The surface this binder covers is mostly helical, with aromatic and aliphatic side chains lying alongside several arginines. It belongs to GlbO, a group 2 truncated hemoglobin from Actinomycetota.

Target sequence: MPSDPNSFYDAVGGADTFHRIVSRFYEQVADDEILRPLYPDDDMEGAETRLRMFLEQYWGGPRTYSDQRGHPRLRMRHNPFRIGPLERDAWLRCMHTAVAEIDGSTLDDEHRKALLDYLEMAAQSMMNSPF

The binder is a nanobody that meets this surface with its three loops, CDR1, CDR2 and CDR3, and part of its framework.

Starting sequence: EVQLVESGGGLVQAGGSLRLSCAASGFLSMPHQTTWYRQAPGKEREWVAAIRFGNGTNYADSVKGRFTISRDNSKNTVYLQMNSLKPEDTAVYYCNVWQLKFFNDPSYYWGQGTQVTVSS

Predicted starting complex, target first:
């Protein structure tokens, strides 16, 4: 399974770091009154895995997810939820908390900023309502 | 609905150039990553190049220095400029787009592909 050994992914601790971030994110979602209703009760483990693999691949990790997915486009339910600034902020709060738990020897200031900048852009890009 | 249309393929002599386009429509927001893959007859699909939202780019070793991926946000189109083409670059080239559709469920879309043939 190829990855770029000089990638961002490898520089920040690879799979272990992304597992820690995403796992901690979903622990918070479970107790978050704003986010919890947006996530399926019967597929939280799947949601966690898909987000982790997405982030790993985005940052230069293994491309197994894209290479192996035969039907990436239509296995979903359409998202019926309104996603506004309240949901964006809750998502970012959970992500910021999760990323903050990774110490600086693993995620230095430069890489931490790059990761957080992407997460902010991603949260903005997922909004479908101004309120 | 979401559509990806590749174009720009064709027949070219070795050493020549082509520019492929991947035009995306129907997306709610900018794609988070656009990737070019290629598949030669009888071979596995091979990752070629990717461009991320912040314009970060990555290339397969086999194309570094010869291919350039770029994006025109006003047209929602990603380009693959292919220079110094070799017969080994002969393949069907596919674009793939992915993004988070909502906070935890990424979506992936594939185009139908465009043929590139490099004659020696």
């Amino acid at each position: 399974m190829p990855s770029d050994p000089n990638s961002f992914y490898d520089a920040v601790g690879g799979a272990d770091t992304f597992h820690r971030i995403v796992s901690r994110f979903y622990e918070q979602v479970a107790d978050d009154e704003i986010l919890r209703p947006l996530y399926p009760d019967d597929d939280m483990e799947g949601a966690e895995t898909r987000l982790r693999m997405f982030l790993e691949q985005y940052w230069g990790g293994p491309r197994t997810y894209s290479d192996q997915r035969g039907h990436p486009r239509l296995r979903m339910r359409h998202n019926p939820f309104r996603i506004g600034p309240l949901e964006r902020d809750a998502w970012l709060r959970c992500m910021h908390t999760a990323v903050a738990e990774i110490d600086g020897s693993t995620l230095d200031d430069e890489h931490r900023k790059a990761l957080l900048d992407y997460l902010e852009m991603a949260a903005q890009s997922m909004m479908n309502s101004p309120f | 609905e979401v559509q990806l249309v590749e174009s720009g393929g064709g027949l070219v002599q070795a050493g020549g150039s082509l520019r492929l386009s991947c035009a995306a429509s129907g997306f709610l927001s900018m794609p988070h990553q656009t990737t070019w893959y290629r598949q030669a007859p009888g071979k596995e699909r091979e990752w070629v190049a990717a461009i991320r939202f912040g314009n970060g780019t990555n290339y397969a070793d086999s194309v570094k220095g010869r291919f350039t991926i770029s994006r025109d946000n006003s047209k929602n189109t990603v380009y693959l400029q292919m220079n110094s083409l070799k017969p080994e670059d002969t393949a069907v080239y596919y674009c793939n787009v992915w993004q988070l559709k909502f906070f935890n469920d990424p979506s992936y879309y594939w185009g139908q592909g465009t043929q590139v043939t490099v004659s020696s």

All structures and binding outcomes here are computed, not measured. Numbering runs sequentially along each chain, without an antibody scheme. Every swap is in the binder, and each variant is built on and compared with the running best, initially the starting design.

Q: What do W98L and P106A do in CDR3?

A: The variant is expected to be a far stronger binder. The smaller L98 keeps tryptophan's contacts with target F54 and Q57, while A106 stays against target F54 and trades R50 for Y65. Binder Q33 gains a hydrogen bond to the target's Y58 backbone, and binder Y108 meets target R69. Less bulk and a freer backbone may let the loop settle, though neither swap can be credited alone. Both carry forward.

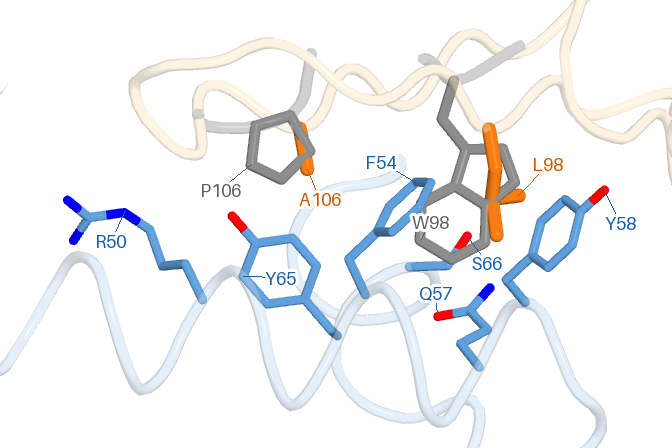
W98L and P106A near target R50, F54, Q57 and Y65, with old side chains gray, new ones orange and target residues blue. Dashes in these pictures mark polar contacts in a single prediction; the text follows the consensus of the predictions, so the two can differ.

Q: How does Q33W in CDR1 fare with F102L in CDR3?

A: It scores far below the running best. Binder Q33 normally bonds to the target's Y58 backbone, and binder F102 nestles among target I83, E87, R88, W91 and M126. The variant cannot be placed reliably, so there are no new contacts to interpret.

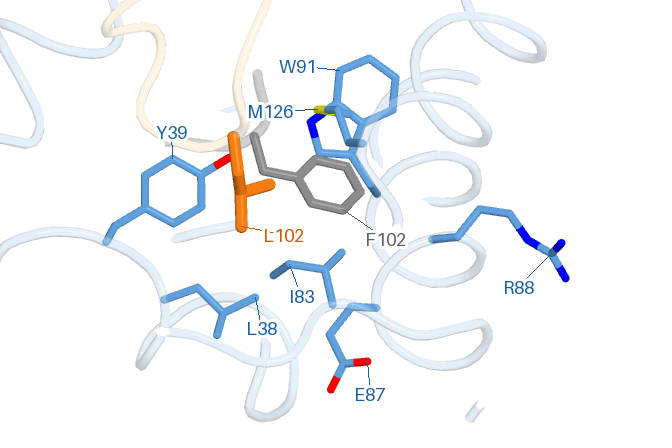
F102L with target I83, E87, R88, W91 and M126.

Q: What about F102L alone?

A: The calculation disfavors it. Leucine only grazes target F81 and M126, giving up the ring's broad contact and a backbone hydrogen bond to target Y39. Binder F103 picks up target L35, I83 and W91, apparently without making up the loss. This largely nonpolar patch seems to suit a big, flat side chain at 102.

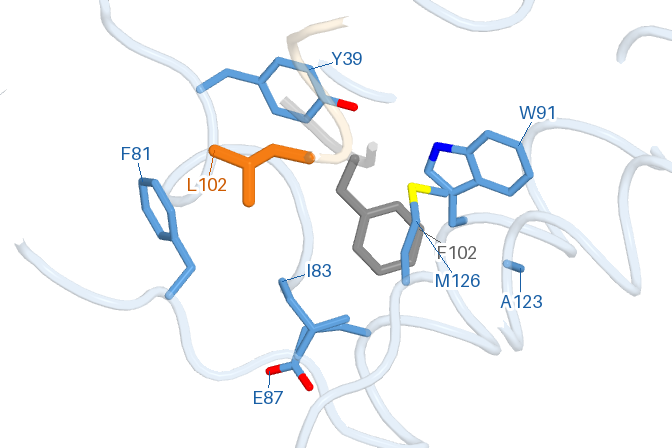
F102L with target Y39, F81, W91 and M126.

Q: What follows from Q33T together with F53Y in CDR2?

A: A far weaker binder is expected. T33 still touches target Y58 but loses the hydrogen bond. Y53 keeps its backbone bond to target Y58 and its contact with M121, yet leaves Y118. Binder L98 also loses target Q57, while binder D105 gains a salt bridge to target R69. The cost cannot be assigned to either swap.

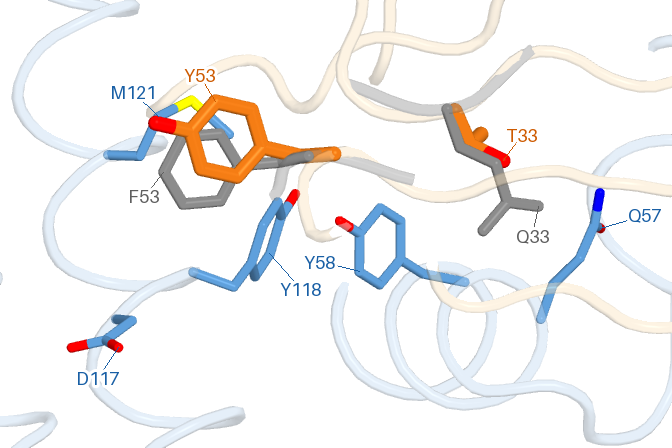
F53Y and Q33T with target Y58, Y118 and M121.

Q: Does Y109H, at the end of CDR3, matter?

A: Yes, it scores below the running best. Tyrosine only brushes target R75 and M76, and histidine is equally peripheral at target P72. However, the binder shifts, losing hydrogen bonds to target Y58 and Y39. The tyrosine may help position the loop despite making little contact itself.

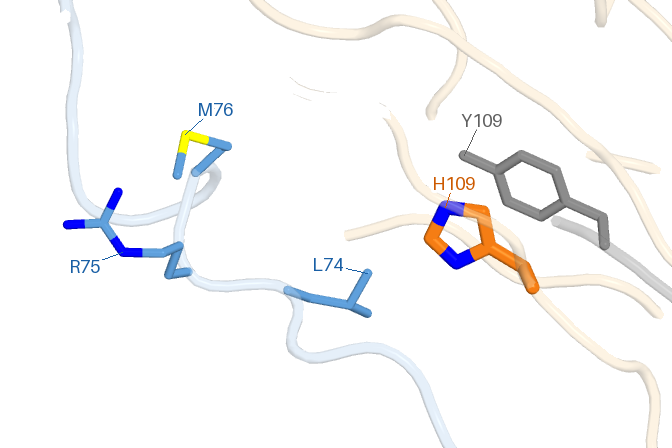
Y109H with target L74, R75 and M76.

Q: What happens with S29D in CDR1 and N104L in CDR3?

A: The pair is disfavored by the calculation. D29 gives up serine's contact with target S125. Binder N104 bonds to the target's A47 backbone, which a leucine side chain cannot do, and L104 lies against target W91 and M126 instead. The binder shifts, and its L100 loses target W91. Leucine may be drawing the loop toward a different nonpolar site.

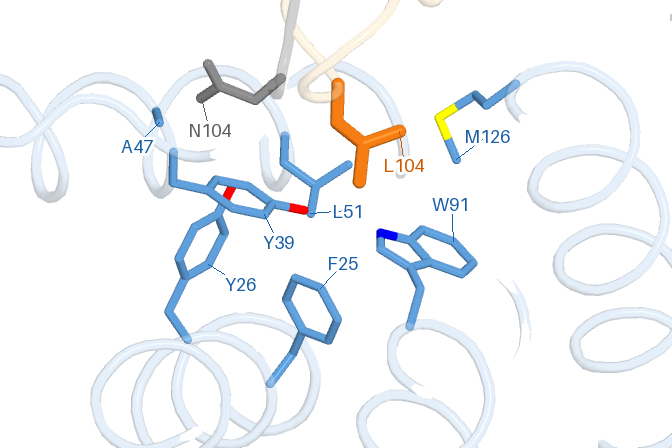
N104L with target A47, L51, W91 and M126.

Q: How does L98P compare?

A: It is expected to be a far weaker binder. Leucine rests against target F54 and Q57, whereas proline yields no dependable arrangement of the complex. Proline restricts the backbone and lacks an amide hydrogen, so it may distort the base of CDR3.

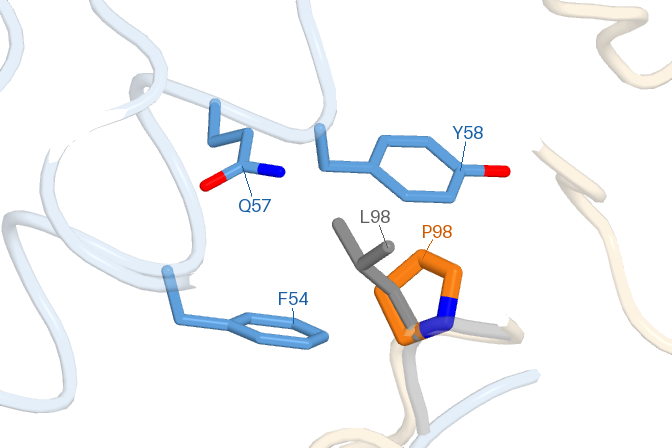
L98P with target F54, Q57 and Y58.

Q: What is the effect of L100P with F102V?

A: The calculation strongly disfavors them. In the running best, binder L100 touches target L51, F54, W91 and M126, sharing the last two with binder F102. The variant's position on the target is uncertain. Shrinking both side chains while constraining the backbone plausibly disrupts this hydrophobic cluster.

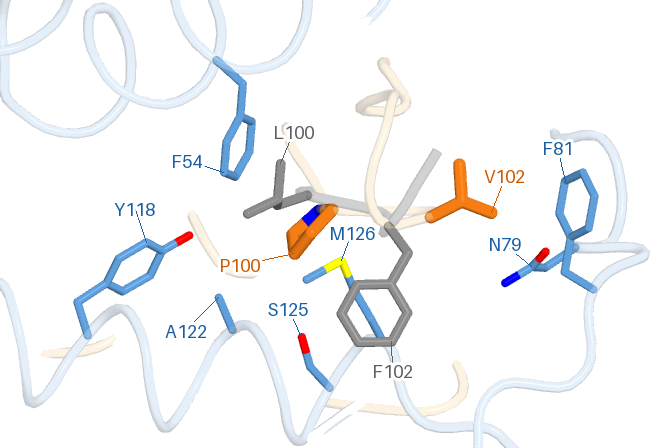
F102V and L100P with target F54, F81 and M126.

Q: Where do F103L and S107G leave the design?

A: It scores about level with the running best, which is retained. L103 keeps target L38 and Y39 and exchanges N79 and F81 for I83. G107 loses only a glancing contact with target M76, and binder F102 loses its backbone bond to target Y39. Leucine appears an adequate nonpolar substitute at 103 in this setting.

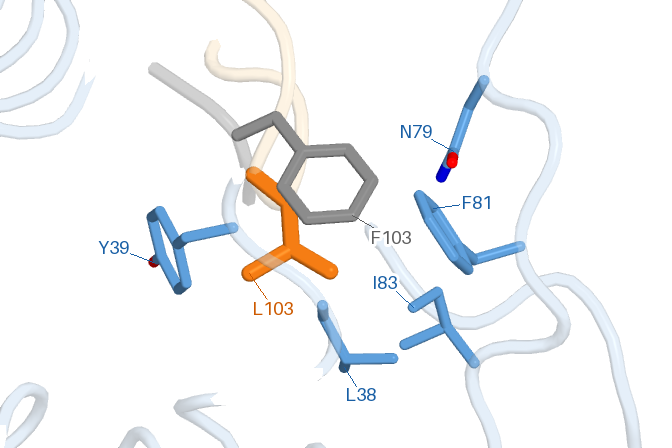
F103L with target L38, Y39, F81 and I83.

Q: And L100T combined with F102L?

A: This variant scores far below the running best. No trustworthy placement emerges to replace the contacts around target F54, W91 and M126. Since F102L alone costs less, L100T seems to add to the damage, perhaps by putting a short, polar side chain in greasy surroundings.

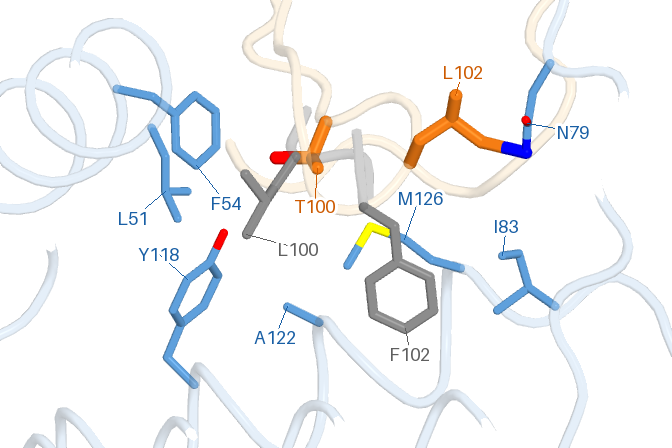
F102L and L100T with target L51, F54, I83 and M126.

Q: What does N104D change?

A: It is expected to make a stronger binder. Asparagine bonds to the target's A47 backbone and touches L51. Aspartate stays beside target A47, meets Y39, and forms both a salt bridge and a backbone hydrogen bond with R50. The two side chains are similar in size, so charge pairing is the likely benefit, outweighing some contacts lost at binder L98 and F102. N104D joins the running best.

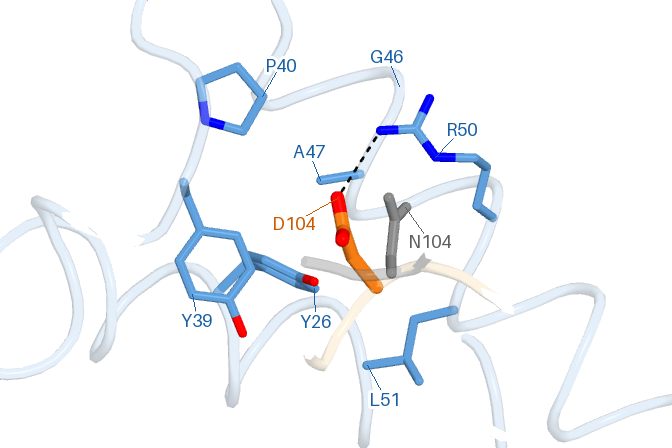
N104D with target Y39, A47, R50 and L51.

Q: How do Q33L and Y108E fare together?

A: They are strongly favored by the calculation. E108 replaces tyrosine's hydrogen bond to target S66 with a salt bridge to target R69. L33 lies against target Y58 without glutamine's bond to its backbone, which binder R52 now supplies. Pairing another arginine with an acid plausibly helps, but the swaps are not tested separately. Both carry forward.

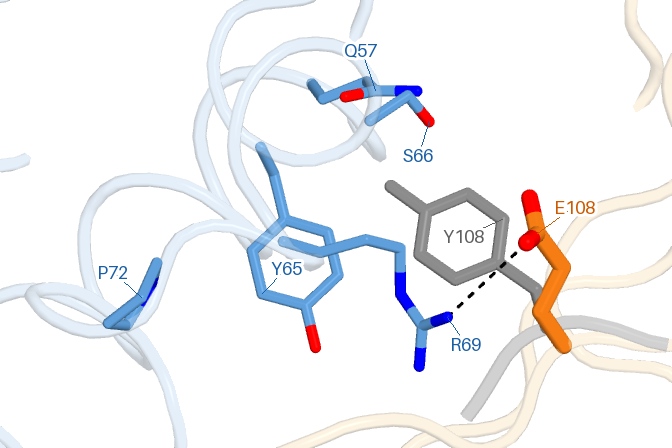
Y108E with target Y65, S66 and R69.

Q: What comes of L100I and S107D?

A: The result scores below the running best. I100 keeps target F54 and M126 but loses L51, possibly because isoleucine branches closer to the backbone. Serine at 107 skims target R69, yet aspartate finds no lasting partner, so an acid near an arginine does not guarantee a salt bridge. Binder F102 also moves from target M76 and P80 to L38, I83 and W91.

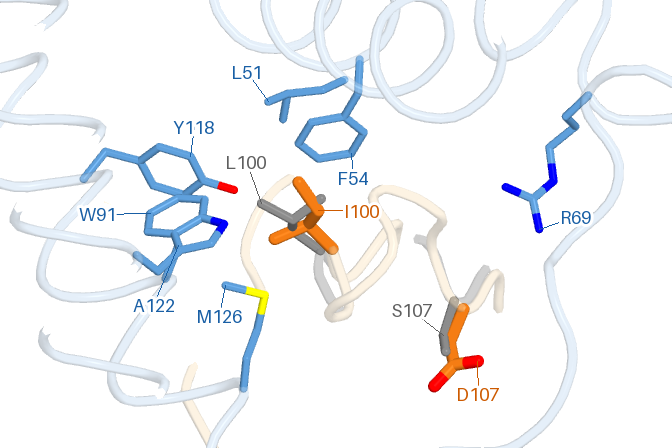
L100I and S107D with target L51, F54, R69 and M126.

Q: Does R52I in CDR2 make a difference?

A: Predicted binding is essentially unchanged, and the swap is not kept. Isoleucine loses arginine's hydrogen bond to the target's Y58 backbone but still lies against target Y58 and W59. Covering these aromatic residues seems to matter more here than the charge or the bond.

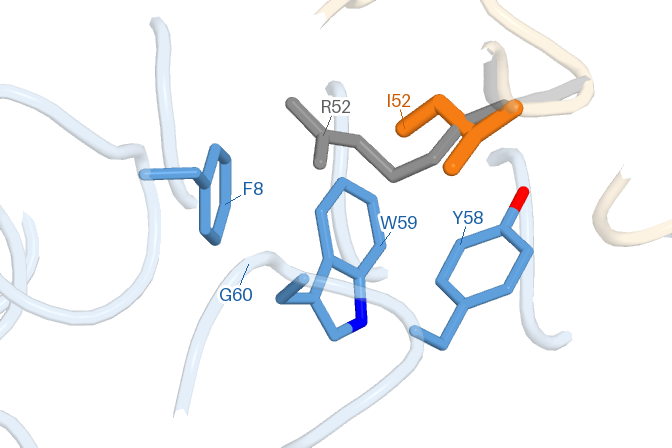
R52I with target Y58 and W59.

Q: What about F53E and N58M, both in CDR2?

A: The variant is expected to be a weaker binder. E53 retains the backbone bond to target Y58 and the contact with M121 but loses Y118. Binder M58 touches target G60 in place of asparagine's hydrogen bond to target D4, and binder D104 loses target H78. Either the charge on a nonpolar patch or the missing bonds could contribute.

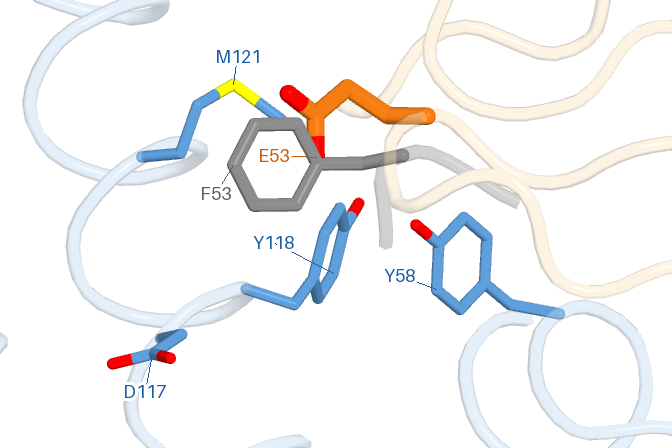
F53E with target Y58, D117, Y118 and M121.

Q: How does the design respond to H32D in CDR1 with R52K?

A: It falls far below the running best. Binder H32 hydrogen-bonds to target Y118 and S125 and fits against M121 and A122. Aspartate keeps only Y118 of these, adding target Y58. K52 stays on target Y58 and W59 without the backbone bond. Because R52I loses that bond at no evident cost, H32D is the likelier cause, although it is not isolated.

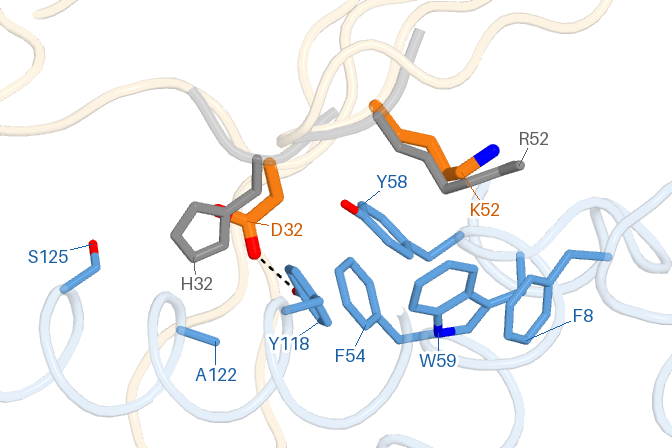
H32D and R52K with target Y58, W59, Y118 and S125.

Q: What happens when L100I is paired with D105I?

A: The calculation disfavors the combination. I100 again loses target L51. Binder D105 hydrogen-bonds to target Y65 and touches R50 and M76, whereas isoleucine makes only faint contact with target Y65, H78 and N79. This partly polar site may prefer a hydrogen-bond acceptor, but L100I could also account for the decline.

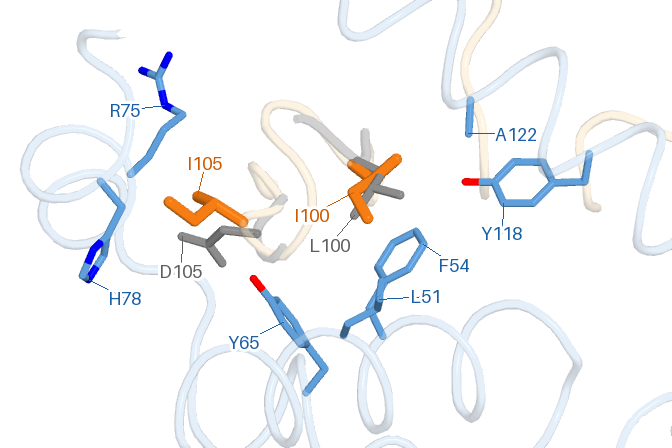
L100I and D105I with target L51, F54, Y65 and H78.

Q: What do F53K and D104V do?

A: They are expected to give a far weaker binder. K53 loses target Y118, as tyrosine and glutamate do at this position. V104 touches only target Y39, giving up the salt bridge to R50 and hydrogen bonds to R50 and H78. Binder K64 also loses its salt bridge to target D4. The result fits a preference for an acid at 104, though both swaps may contribute.

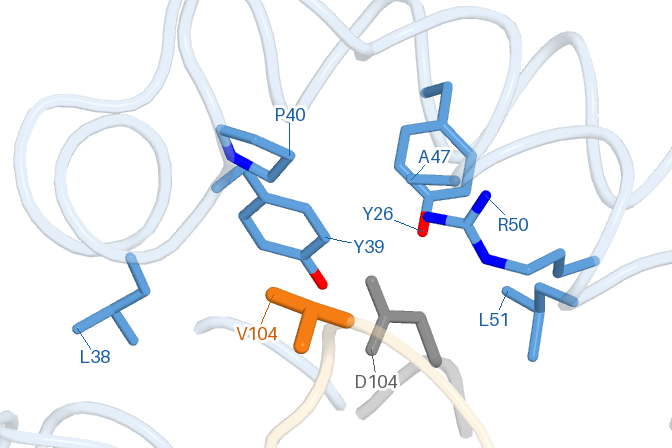
D104V with target Y39, A47 and R50.

The best design overall carries Q33L, W98L, N104D, P106A and Y108E. It is expected to be a far stronger binder than the start, and its interface is modelled with confidence.

Final sequence: EVQLVESGGGLVQAGGSLRLSCAASGFLSMPHLTTWYRQAPGKEREWVAAIRFGNGTNYADSVKGRFTISRDNSKNTVYLQMNSLKPEDTAVYYCNVLQLKFFDDASEYWGQGTQVTVSS

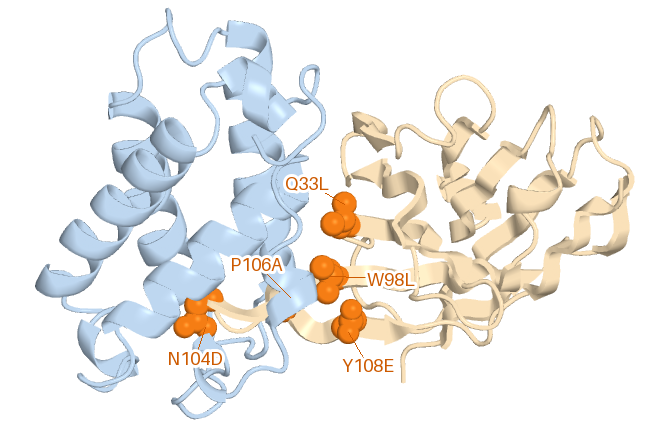
The final complex, with the target pale blue, the binder pale orange and side chains that differ from the start as orange spheres.

The predictions favor a CDR3 with a hydrophobic center followed by well-placed acids. Binder L100 fits target L51, F54 and M126, while binder F102 and F103 cover the surface around target M76, P80, I83 and W91. Phenylalanine is preferred to leucine at 102, whereas 103 tolerates leucine in the setting tried. Binder D104 pairs with target R50, the one gain traced to a single swap. Binder E108 pairs with target R69, and binder D105 bonds to target Y65. Leucine at 98 and alanine at 106 are favored together.

In the other loops, the predictions favor histidine at 32 and phenylalanine at 53 against target Y118 and M121, with leucine at 33 and either arginine or isoleucine at 52 covering target Y58. They argue against proline at 98 and histidine at 109. On the less direct evidence of paired swaps, they also discourage replacing binder L100, putting charge at 32 or 53, and making 104 or 105 nonpolar.